# Reshaping a nanobody against a SixA phosphatase

The starting design is a 118-residue nanobody modelled against a SixA phosphatase family protein from Flavobacterium. Every structure and binding effect here is computed, not measured.

Target (possibly a single domain): MKINMFVILTIVLFGCSSSDEPKPVKTVIYLIRHAEKADSSANPNLSAAGLQRANNWAIILQDVTFSSFYSTNYNRTLQTIEPTANSNDKEVELYNPANFSLEDVIAAHSGTNVMIVGHSNTIPQLINTYLGSNIYPEMAETEFGNLYKITIVDGVVSHEMTVHN

Starting nanobody: QVQLQESGGGLVQAGGSLRLSCAASGSLSNYSNTGWYRQAPGKEREFVAAIDIIDEINYADSVKGRFTISRDNAKNTVYLQMNSLKPEDTAVYYCAVDSMLVPRVYYWGQGTQVTVSS

Backbone model:
């Protein structure tokens, strides 16, 4: 008595679909104001407190791998970005705030992280222009701890601000 | 290279006022700072006032409350309103801009004489 032929060929192809899907493209822009100034000269250096804050930014951001660093051409902004740029072994790119846009930065650095250092008025203005509305006010003269984060995932934009003092 | 033309210097009595002008041959938005410096005889050139591309204004302590810097971008002109002038304000006043470049490069006007008599 031959028990022949219950061939149920169950081909389970469950492992291929998730590994074949493209990963989302994530771009993150980190924006801060320069740290505390030493004096009221034309191009002041950072104060001792400002230098400590610049080093603290590098610690706060130590788990982020940056592709690019942007600063205006002032001692206070350059000295703020330097510890983080040096820890990433990157040079700083200079920008003129009169002709700088987040749209261009995001397009040029898709899929990476970028750090931008600017000023109490220009940083909110860059973000608000990109978002198309007045979300973030100008910083007060004593606000130095604001970290702005703009996240783009497959063209979907989110943003937040956190305070680090 | 940008050309800077100062005007408005002269002789004034102590307590008087002068307005200096600096006309630039190109857009001031191409420079990190636009400002005024002065040099009295036998002294080093010293900072007076500056306005930067982001509209932050800085003054030397010796002129705060007496001098006002302003900028007209449509005319590529920067001004120094000097009030309550003192004999120690006597100097050659220079307009200057600094470059967006590394290393930073300064461009200077020819200077205008301000003389404050007692």
């Amino acid at each position: 008595m031959k028990i022949n032929m219950f061939v149920i060929l169950t081909i389970v192809l469950f492992g291929c679909s998730s590994s074949d899907e493209p990963k989302p493209v994530k771009t993150v822009i980190y924006l801060i104001r320069h740290a505390e100034k030493a004096d009221s000269s034309a191009n002041p250096n950072l104060s001792a407190a400002g230098l400590q804050r610049a080093n603290n930014w590098a610690i706060i951001l130590q788990d982020v791998t940056f592709s690019s660093f942007y600063s205006t051409n002032y001692n206070r902004t350059l000295q703020t970005i330097e510890p983080t740029a040096n820890s990433n072994d990157k040079e700083v790119e200079l920008y003129n705030p009169a002709n700088f846009s987040l749209e261009d930065v995001i397009a040029a650095h898709s899929g990476t992280n970028v750090m931008i250092v600017g000023h109490s008025n220009t940083i909110p203005q860059l973000i608000n222009t990109y978002l198309g509305s007045n979300i973030y006010p100008e910083m007060a003269e004593t606000e130095f701890g604001n970290l702005y984060k703009i996240t783009i995932v497959d063209g979907v934009v989110s943003h937040e601000m956190t305070v680090h003092n | 290279q940008v050309q800077l033309q100062e005007s408005g210097g002269g002789l004034v009595q102590a307590g008087g006022s002068l307005r200096l002008s600096c006309a630039a041959s190109g857009s001031l938005s191409n420079y990190s700072n636009t400002g005024w410096y002065r040099q009295a005889p036998g002294k080093e050139r010293e900072f007076v006032a500056a306005i930067d591309i982001i509209d932050e204004i800085n003054y030397a302590d010796s002129v705060k409350g007496r001098f006002t810097i302003s900028r007209d971008n449509a005319k590529n002109t920067v001004y120094l309103q000097m009030n309550s002038l003192k004999p120690e304000d006597t100097a050659v006043y220079y307009c200057a801009v600094d470059s967006m470049l590394v290393p930073r490069v300064y461009y200077w006007g020819q200077g205008t004489q301000v003389t404050v008599s007692s």

Numbering runs sequentially along each chain, without an antibody scheme. The nanobody rests mostly on target loops: CDR1 meets Y74 and N96, CDR2 spans S40, Y74, R76 and H119, and CDR3 lies along N73 and L94. Substitutions are always in the nanobody, and each design is compared with the template, the best design so far.

## N30D + I54E

N30 grazes target N96, while I54 packs against target H119 and T122. What happens to binding in this design? It likely rises sharply, and this becomes the template.

D30 hydrogen-bonds to target N96. E54 forms salt bridges with target R33 and R76 and hydrogen bonds with H34, H119 and S120. A carboxylate plausibly suits this basic, polar pocket, though either substitution may contribute.

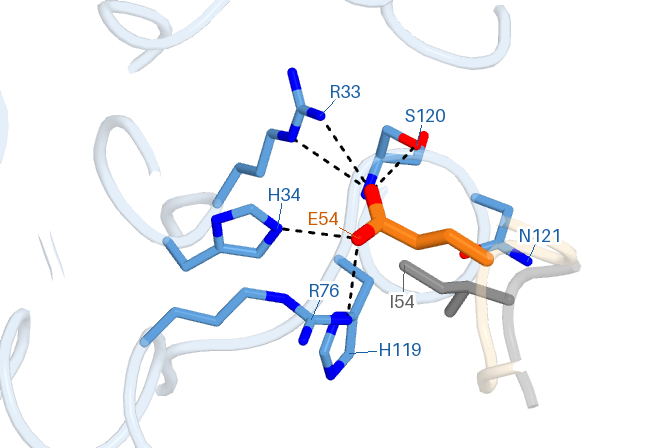
I54E near target R33, H34, R76 and H119, with the earlier binder overlaid on the new pose: old side chain gray, new orange, target blue. In every panel, a dashed line is a polar contact in that particular model; the description keeps to bonds found in a majority of the models.

## S32D + N33R + E54L

S32 lies against target Y74, N33 bonds to the backbone of target A42, and E54 fills the basic pocket. What verdict would you give? Strongly unfavourable; predicted binding plunges.

The pose shifts. D32 bonds to target Y74 and the nanobody's R33 rests on target A42. L54 packs on target Y74, P97 and H119 but cannot form salt bridges, a likely cost.

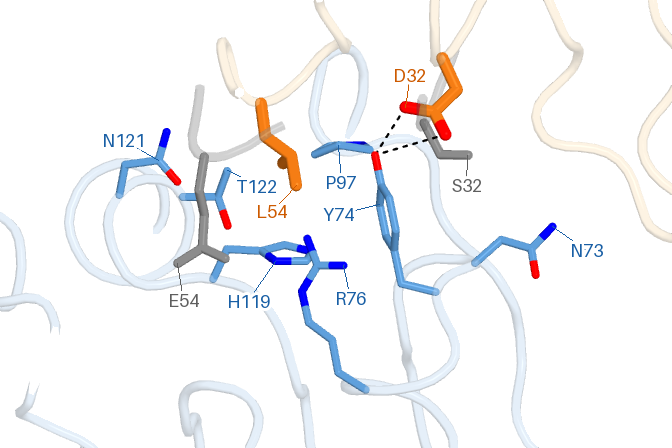
E54L and S32D near target Y74, R76, P97 and H119.

## S32N + E54I

S32 backbone-bonds to target Y74, and E54 pairs with two target arginines. Is this design harmful or helpful? Harmful, the prediction says.

N32 adds a bond to the backbone of target N73, while I54 packs on target P97, H119 and T122 in a shifted pose. Hydrophobic packing seems a poor replacement for the charge, although both designs lacking E54 also alter position 32.

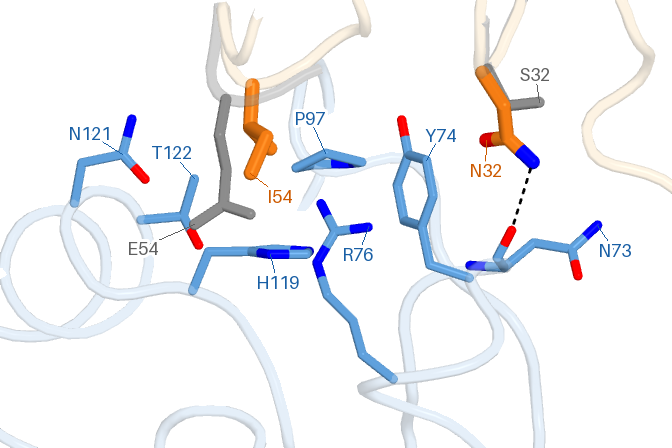
E54I and S32N near target N73, Y74, R76 and H119, with the earlier binder overlaid on the new pose.

## D30P + D52K + L101I

D30 bonds to target N96, D52 pairs with target R76, and L101 packs on target L94 and Y95. Does this design bind better? No, it is predicted to bind far worse.

No reliable pose emerges, so new contacts are unknown. Lysine could repel target R76, and proline cannot make aspartate's side-chain bond.

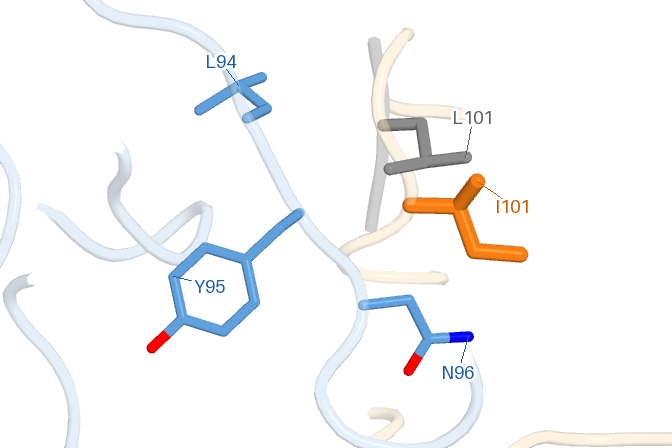
L101I near target L94, Y95 and N96, with the variant overlaid on the earlier pose.

## I57T + N58S

I57 has no lasting contact; N58 touches target S40 and S41, bonding to the latter's backbone. What's the binding verdict? Favourable: much stronger predicted binding, and a new template.

T57 brushes target S40, and S58 keeps only the packing on S41. Smaller side chains may fit this loop more easily, but the contacts do not explain the gain.

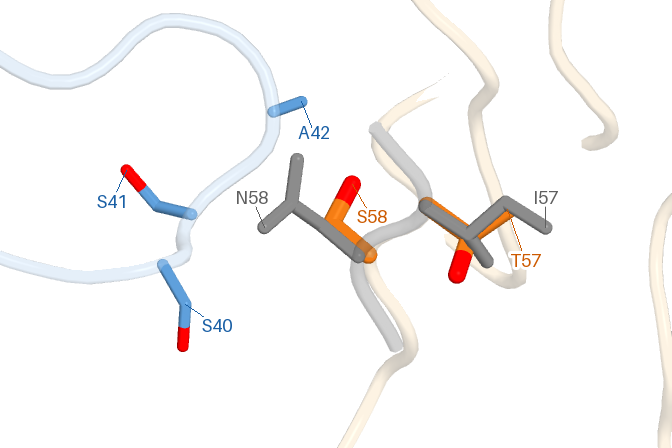
N58S and I57T beside target S40, S41 and A42.

## I53V + L101F

I53 nestles among target Y74, P97, H119 and T122, and L101 covers target L94 and Y95. Would this swap be an upgrade? No, a large predicted downgrade.

F101 additionally reaches target N96, but the shorter V53 loses target P97 and T122, and nanobody P103 leaves target L94. Underfilling the space around position 53 may matter.

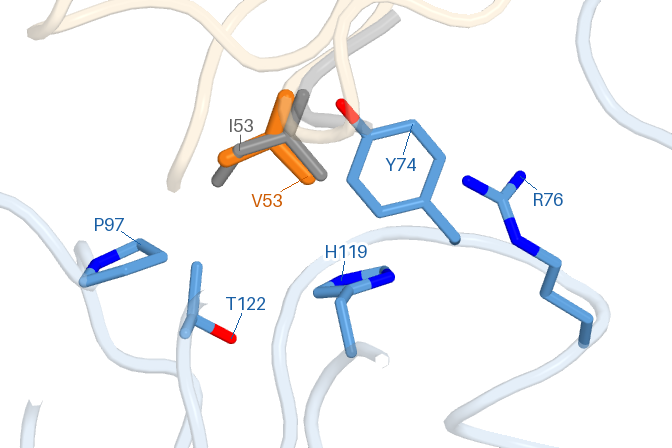
I53V among target Y74, P97, H119 and T122.

## I53L + S99P

I53 packs against four target residues, and S99 backbone-bonds to target N73. Where does binding go? It likely falls steeply.

P99 keeps that bond. L53 loses target T122 and the backbone bond to N121, while nanobody E54 loses its bridge to target R33. Leucine's different branching may unsettle CDR2, or proline may strain CDR3.

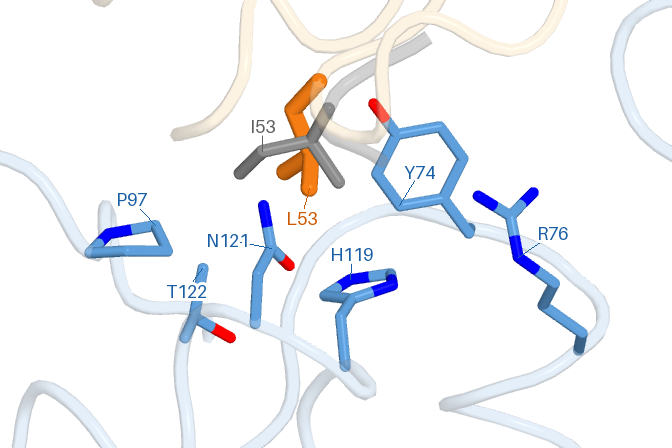
I53L near target Y74, P97, H119, N121 and T122.

## D52S + V102T

D52 packs on target Y74 and pairs with R76; V102 skims target N73 and L94. How would you judge this design? Unfavourable; predicted binding drops a long way.

T102 remains peripheral and S52 barely reaches target R76. The missing salt bridge is a likely cause, though several CDR3 contacts also disappear.

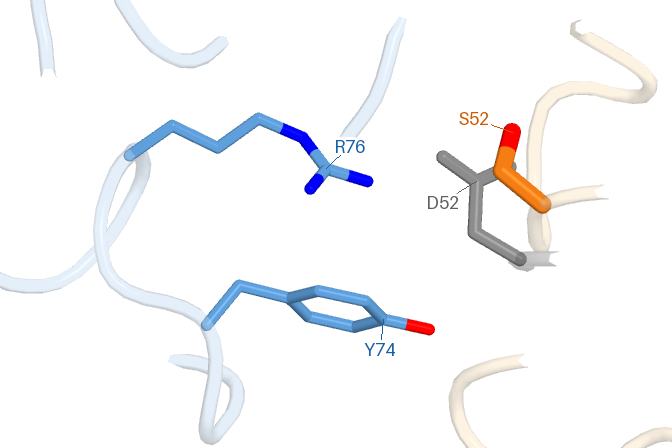
D52S beside target Y74 and R76.

## L101G + P103F

L101 and P103 both rest on target L94, with L101 also on Y95. Helpful or harmful? Very harmful, by prediction.

G101 makes only a backbone bond to target N73, F103 finds no stable partner, and CDR1 contacts rearrange. Uncovering this hydrophobic patch is probably costly.

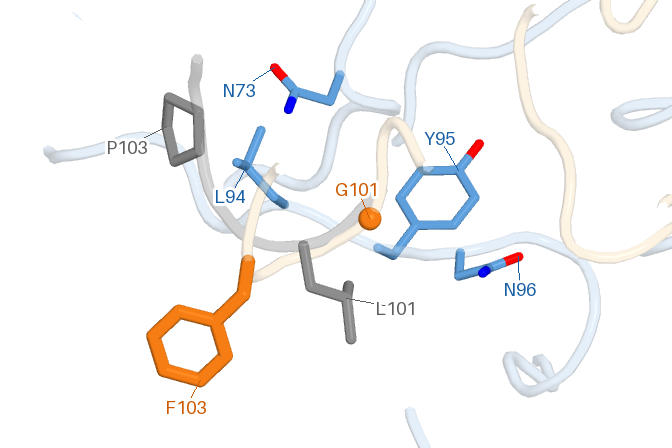
L101G and P103F near target N73, L94 and Y95.

## I53V + S99P

I53's contacts include target P97 and T122, and S99 holds target N73 through its backbone. Does this pairing improve binding? No, predicted binding is much weaker.

P99 retains the bond, but V53 again misses target P97 and T122. That repetition points toward position 53 without clearing the proline.

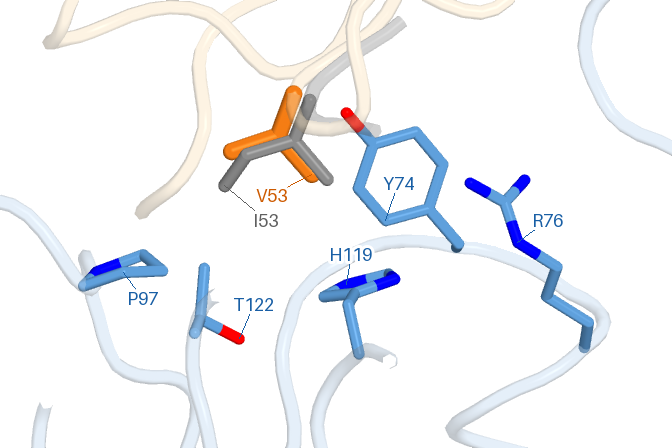
I53V near target Y74, P97, H119 and T122.

## V102T + P103V + V105L

V102 skims target N73 and L94, P103 packs on L94, and V105 has no steady contact. What's the verdict here? Unfavourable: far weaker predicted binding.

T102 now packs on target L94, while V103 and L105 make no lasting contact. So small an exchange does not explain the drop.

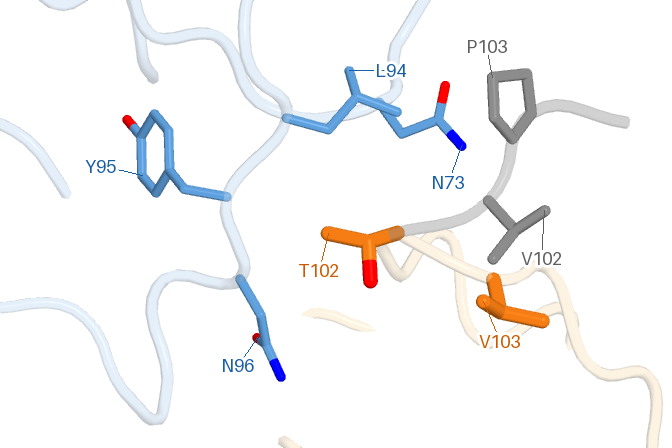
V102T and P103V near target N73 and L94.

## D52S + S58L + P103S

D52 pairs with target R76, S58 touches target S41, and P103 touches target L94. Suppose all three change: an upgrade? No, a severe downgrade is predicted.

The model finds no dependable pose. Serine again removes the charge at 52, and leucine may crowd the target's S41 loop, but neither effect is isolated.

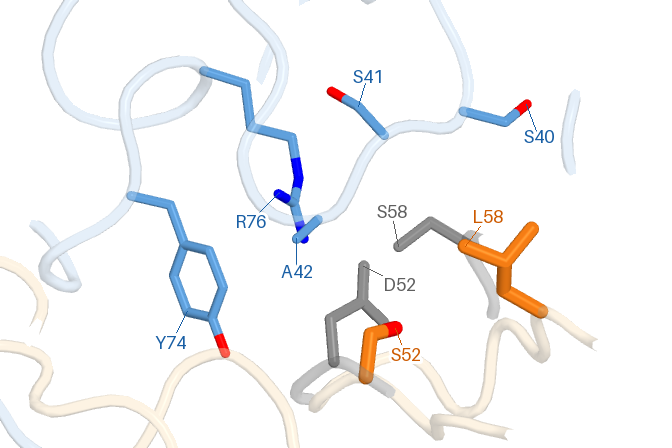
S58L and D52S near target S40, S41, Y74 and R76.

## T57K + P103V + R104N

T57 brushes target S40, P103 packs on target L94, and R104 has no steady partner. What happens to binding? It likely goes up, making this the template.

K57 and N104 form no lasting contacts, and V103 only grazes target N73 and L94. Nanobody V102 gains a backbone bond to target N73, so CDR3 may settle better. P103V also appeared in a losing design, so its effect cannot be judged alone.

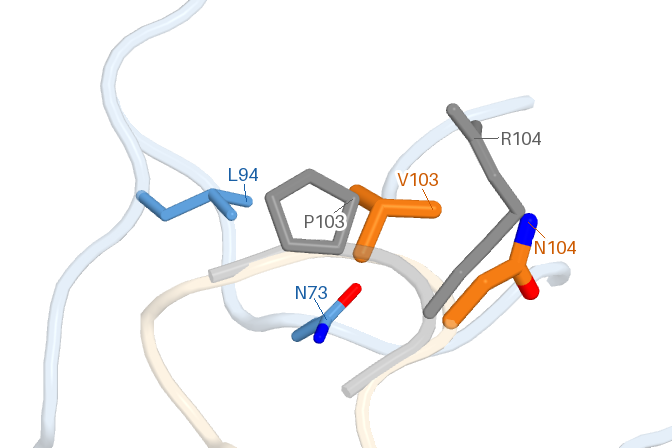
P103V and R104N near target N73 and L94.

## S32I + D52E + V102I

S32 and D52 both lie against target Y74, D52 pairs with R76, and V102 backbone-bonds to target N73. What is your verdict? Clearly unfavourable; predicted binding falls greatly.

I32 adds packing on target N73. E52 keeps the salt bridge but leaves target Y74, and I102 loses its backbone bond. Larger side chains may disturb the fit even with charge preserved.

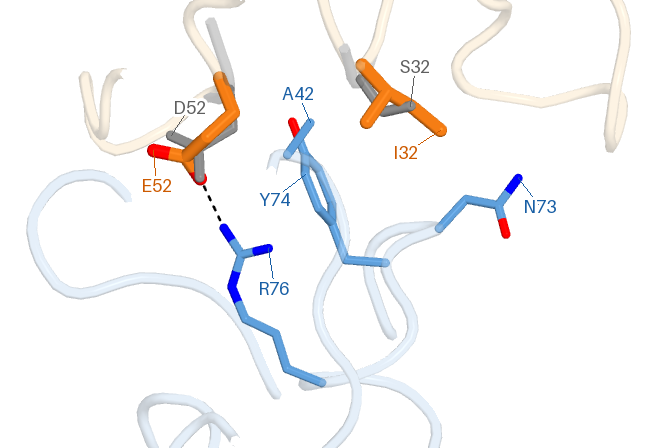
S32I and D52E near target N73, Y74 and R76.

## A50L + V102A

A50 barely meets target A42, and V102's backbone holds target N73. Is this pair harmful or helpful? Markedly harmful, the model suggests.

L50 packs on target A42 and A102 keeps the bond, while nanobody S58 trades packing on target S41 for a bond to the S40 backbone. Crowding is possible, but the contacts give no clear reason.

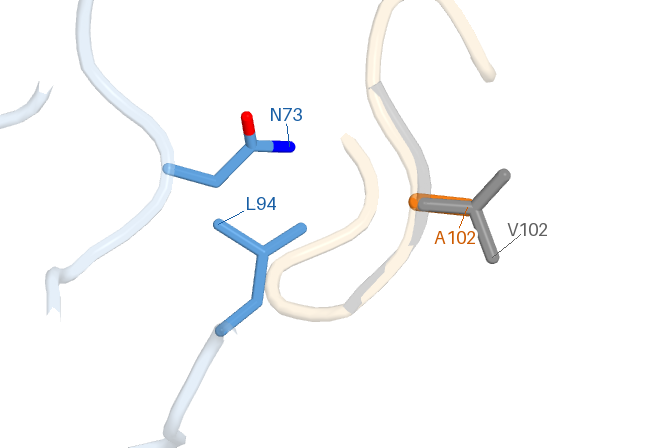
V102A beside target N73 and L94.

## N33D + I53L

N33 bonds to the backbone of target A42; I53 backbone-bonds to target Y74 and N121 and packs on Y74, P97, H119 and T122. Does this design bind better? No, far worse in the prediction.

D33 turns to target Y74, and L53 loses target P97, T122 and the bond to Y74. Nanobody D30, S32 and E54 each lose a hydrogen bond, suggesting a disturbance across both loops.

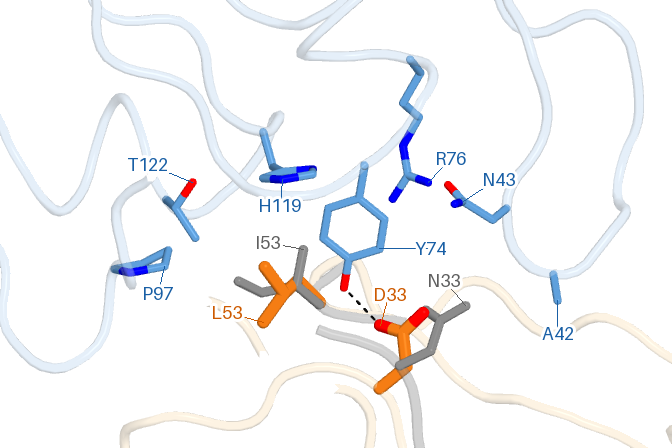
I53L and N33D near target A42, Y74, P97, H119 and T122.

## The best design and what the target wants

The best design carries N30D, I54E, I57K, N58S, P103V and R104N relative to the start. It is predicted to bind far better, with a confidently modelled interface.

Its sequence: QVQLQESGGGLVQAGGSLRLSCAASGSLSDYSNTGWYRQAPGKEREFVAAIDIEDEKSYADSVKGRFTISRDNAKNTVYLQMNSLKPEDTAVYYCAVDSMLVVNVYYWGQGTQVTVSS

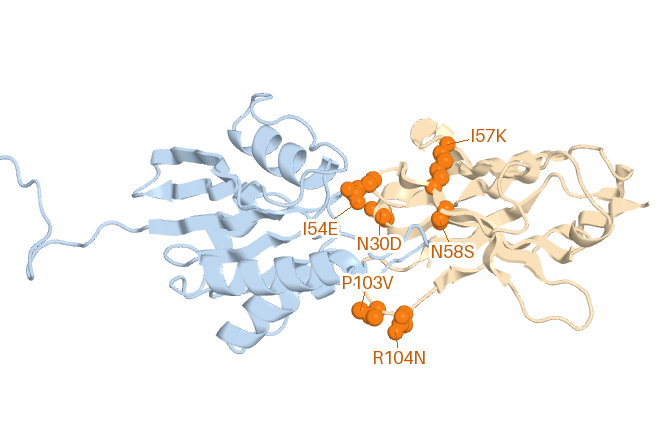
The whole final complex, with the target pale blue, the binder pale orange and side chains that differ from the start as orange spheres.

Substitutions always came in groups, so preferences at single positions are inferences. The predictions favour a CDR2 core with glutamate at 54 for the target's R33, H34, R76 and H119 pocket, and a short acid at 52 for target R76 and Y74. Between them, isoleucine at 53 packs more fully than valine or leucine.

Around that core, they favour small polar residues: D30 for target N96, S32 for target Y74, N33 for target A42 and S58 for target S41. In CDR3, they favour leucine at 101 over target L94 and Y95, with S99 and V102 backbone-bonded to target N73.

The predictions argue against removing or reversing the charges at 52 and 54, adding bulk at 32 or 50, and putting proline at 99. Conservative changes are no safe bet either: every design that alters 53, 101 or 102 is predicted to bind much worse.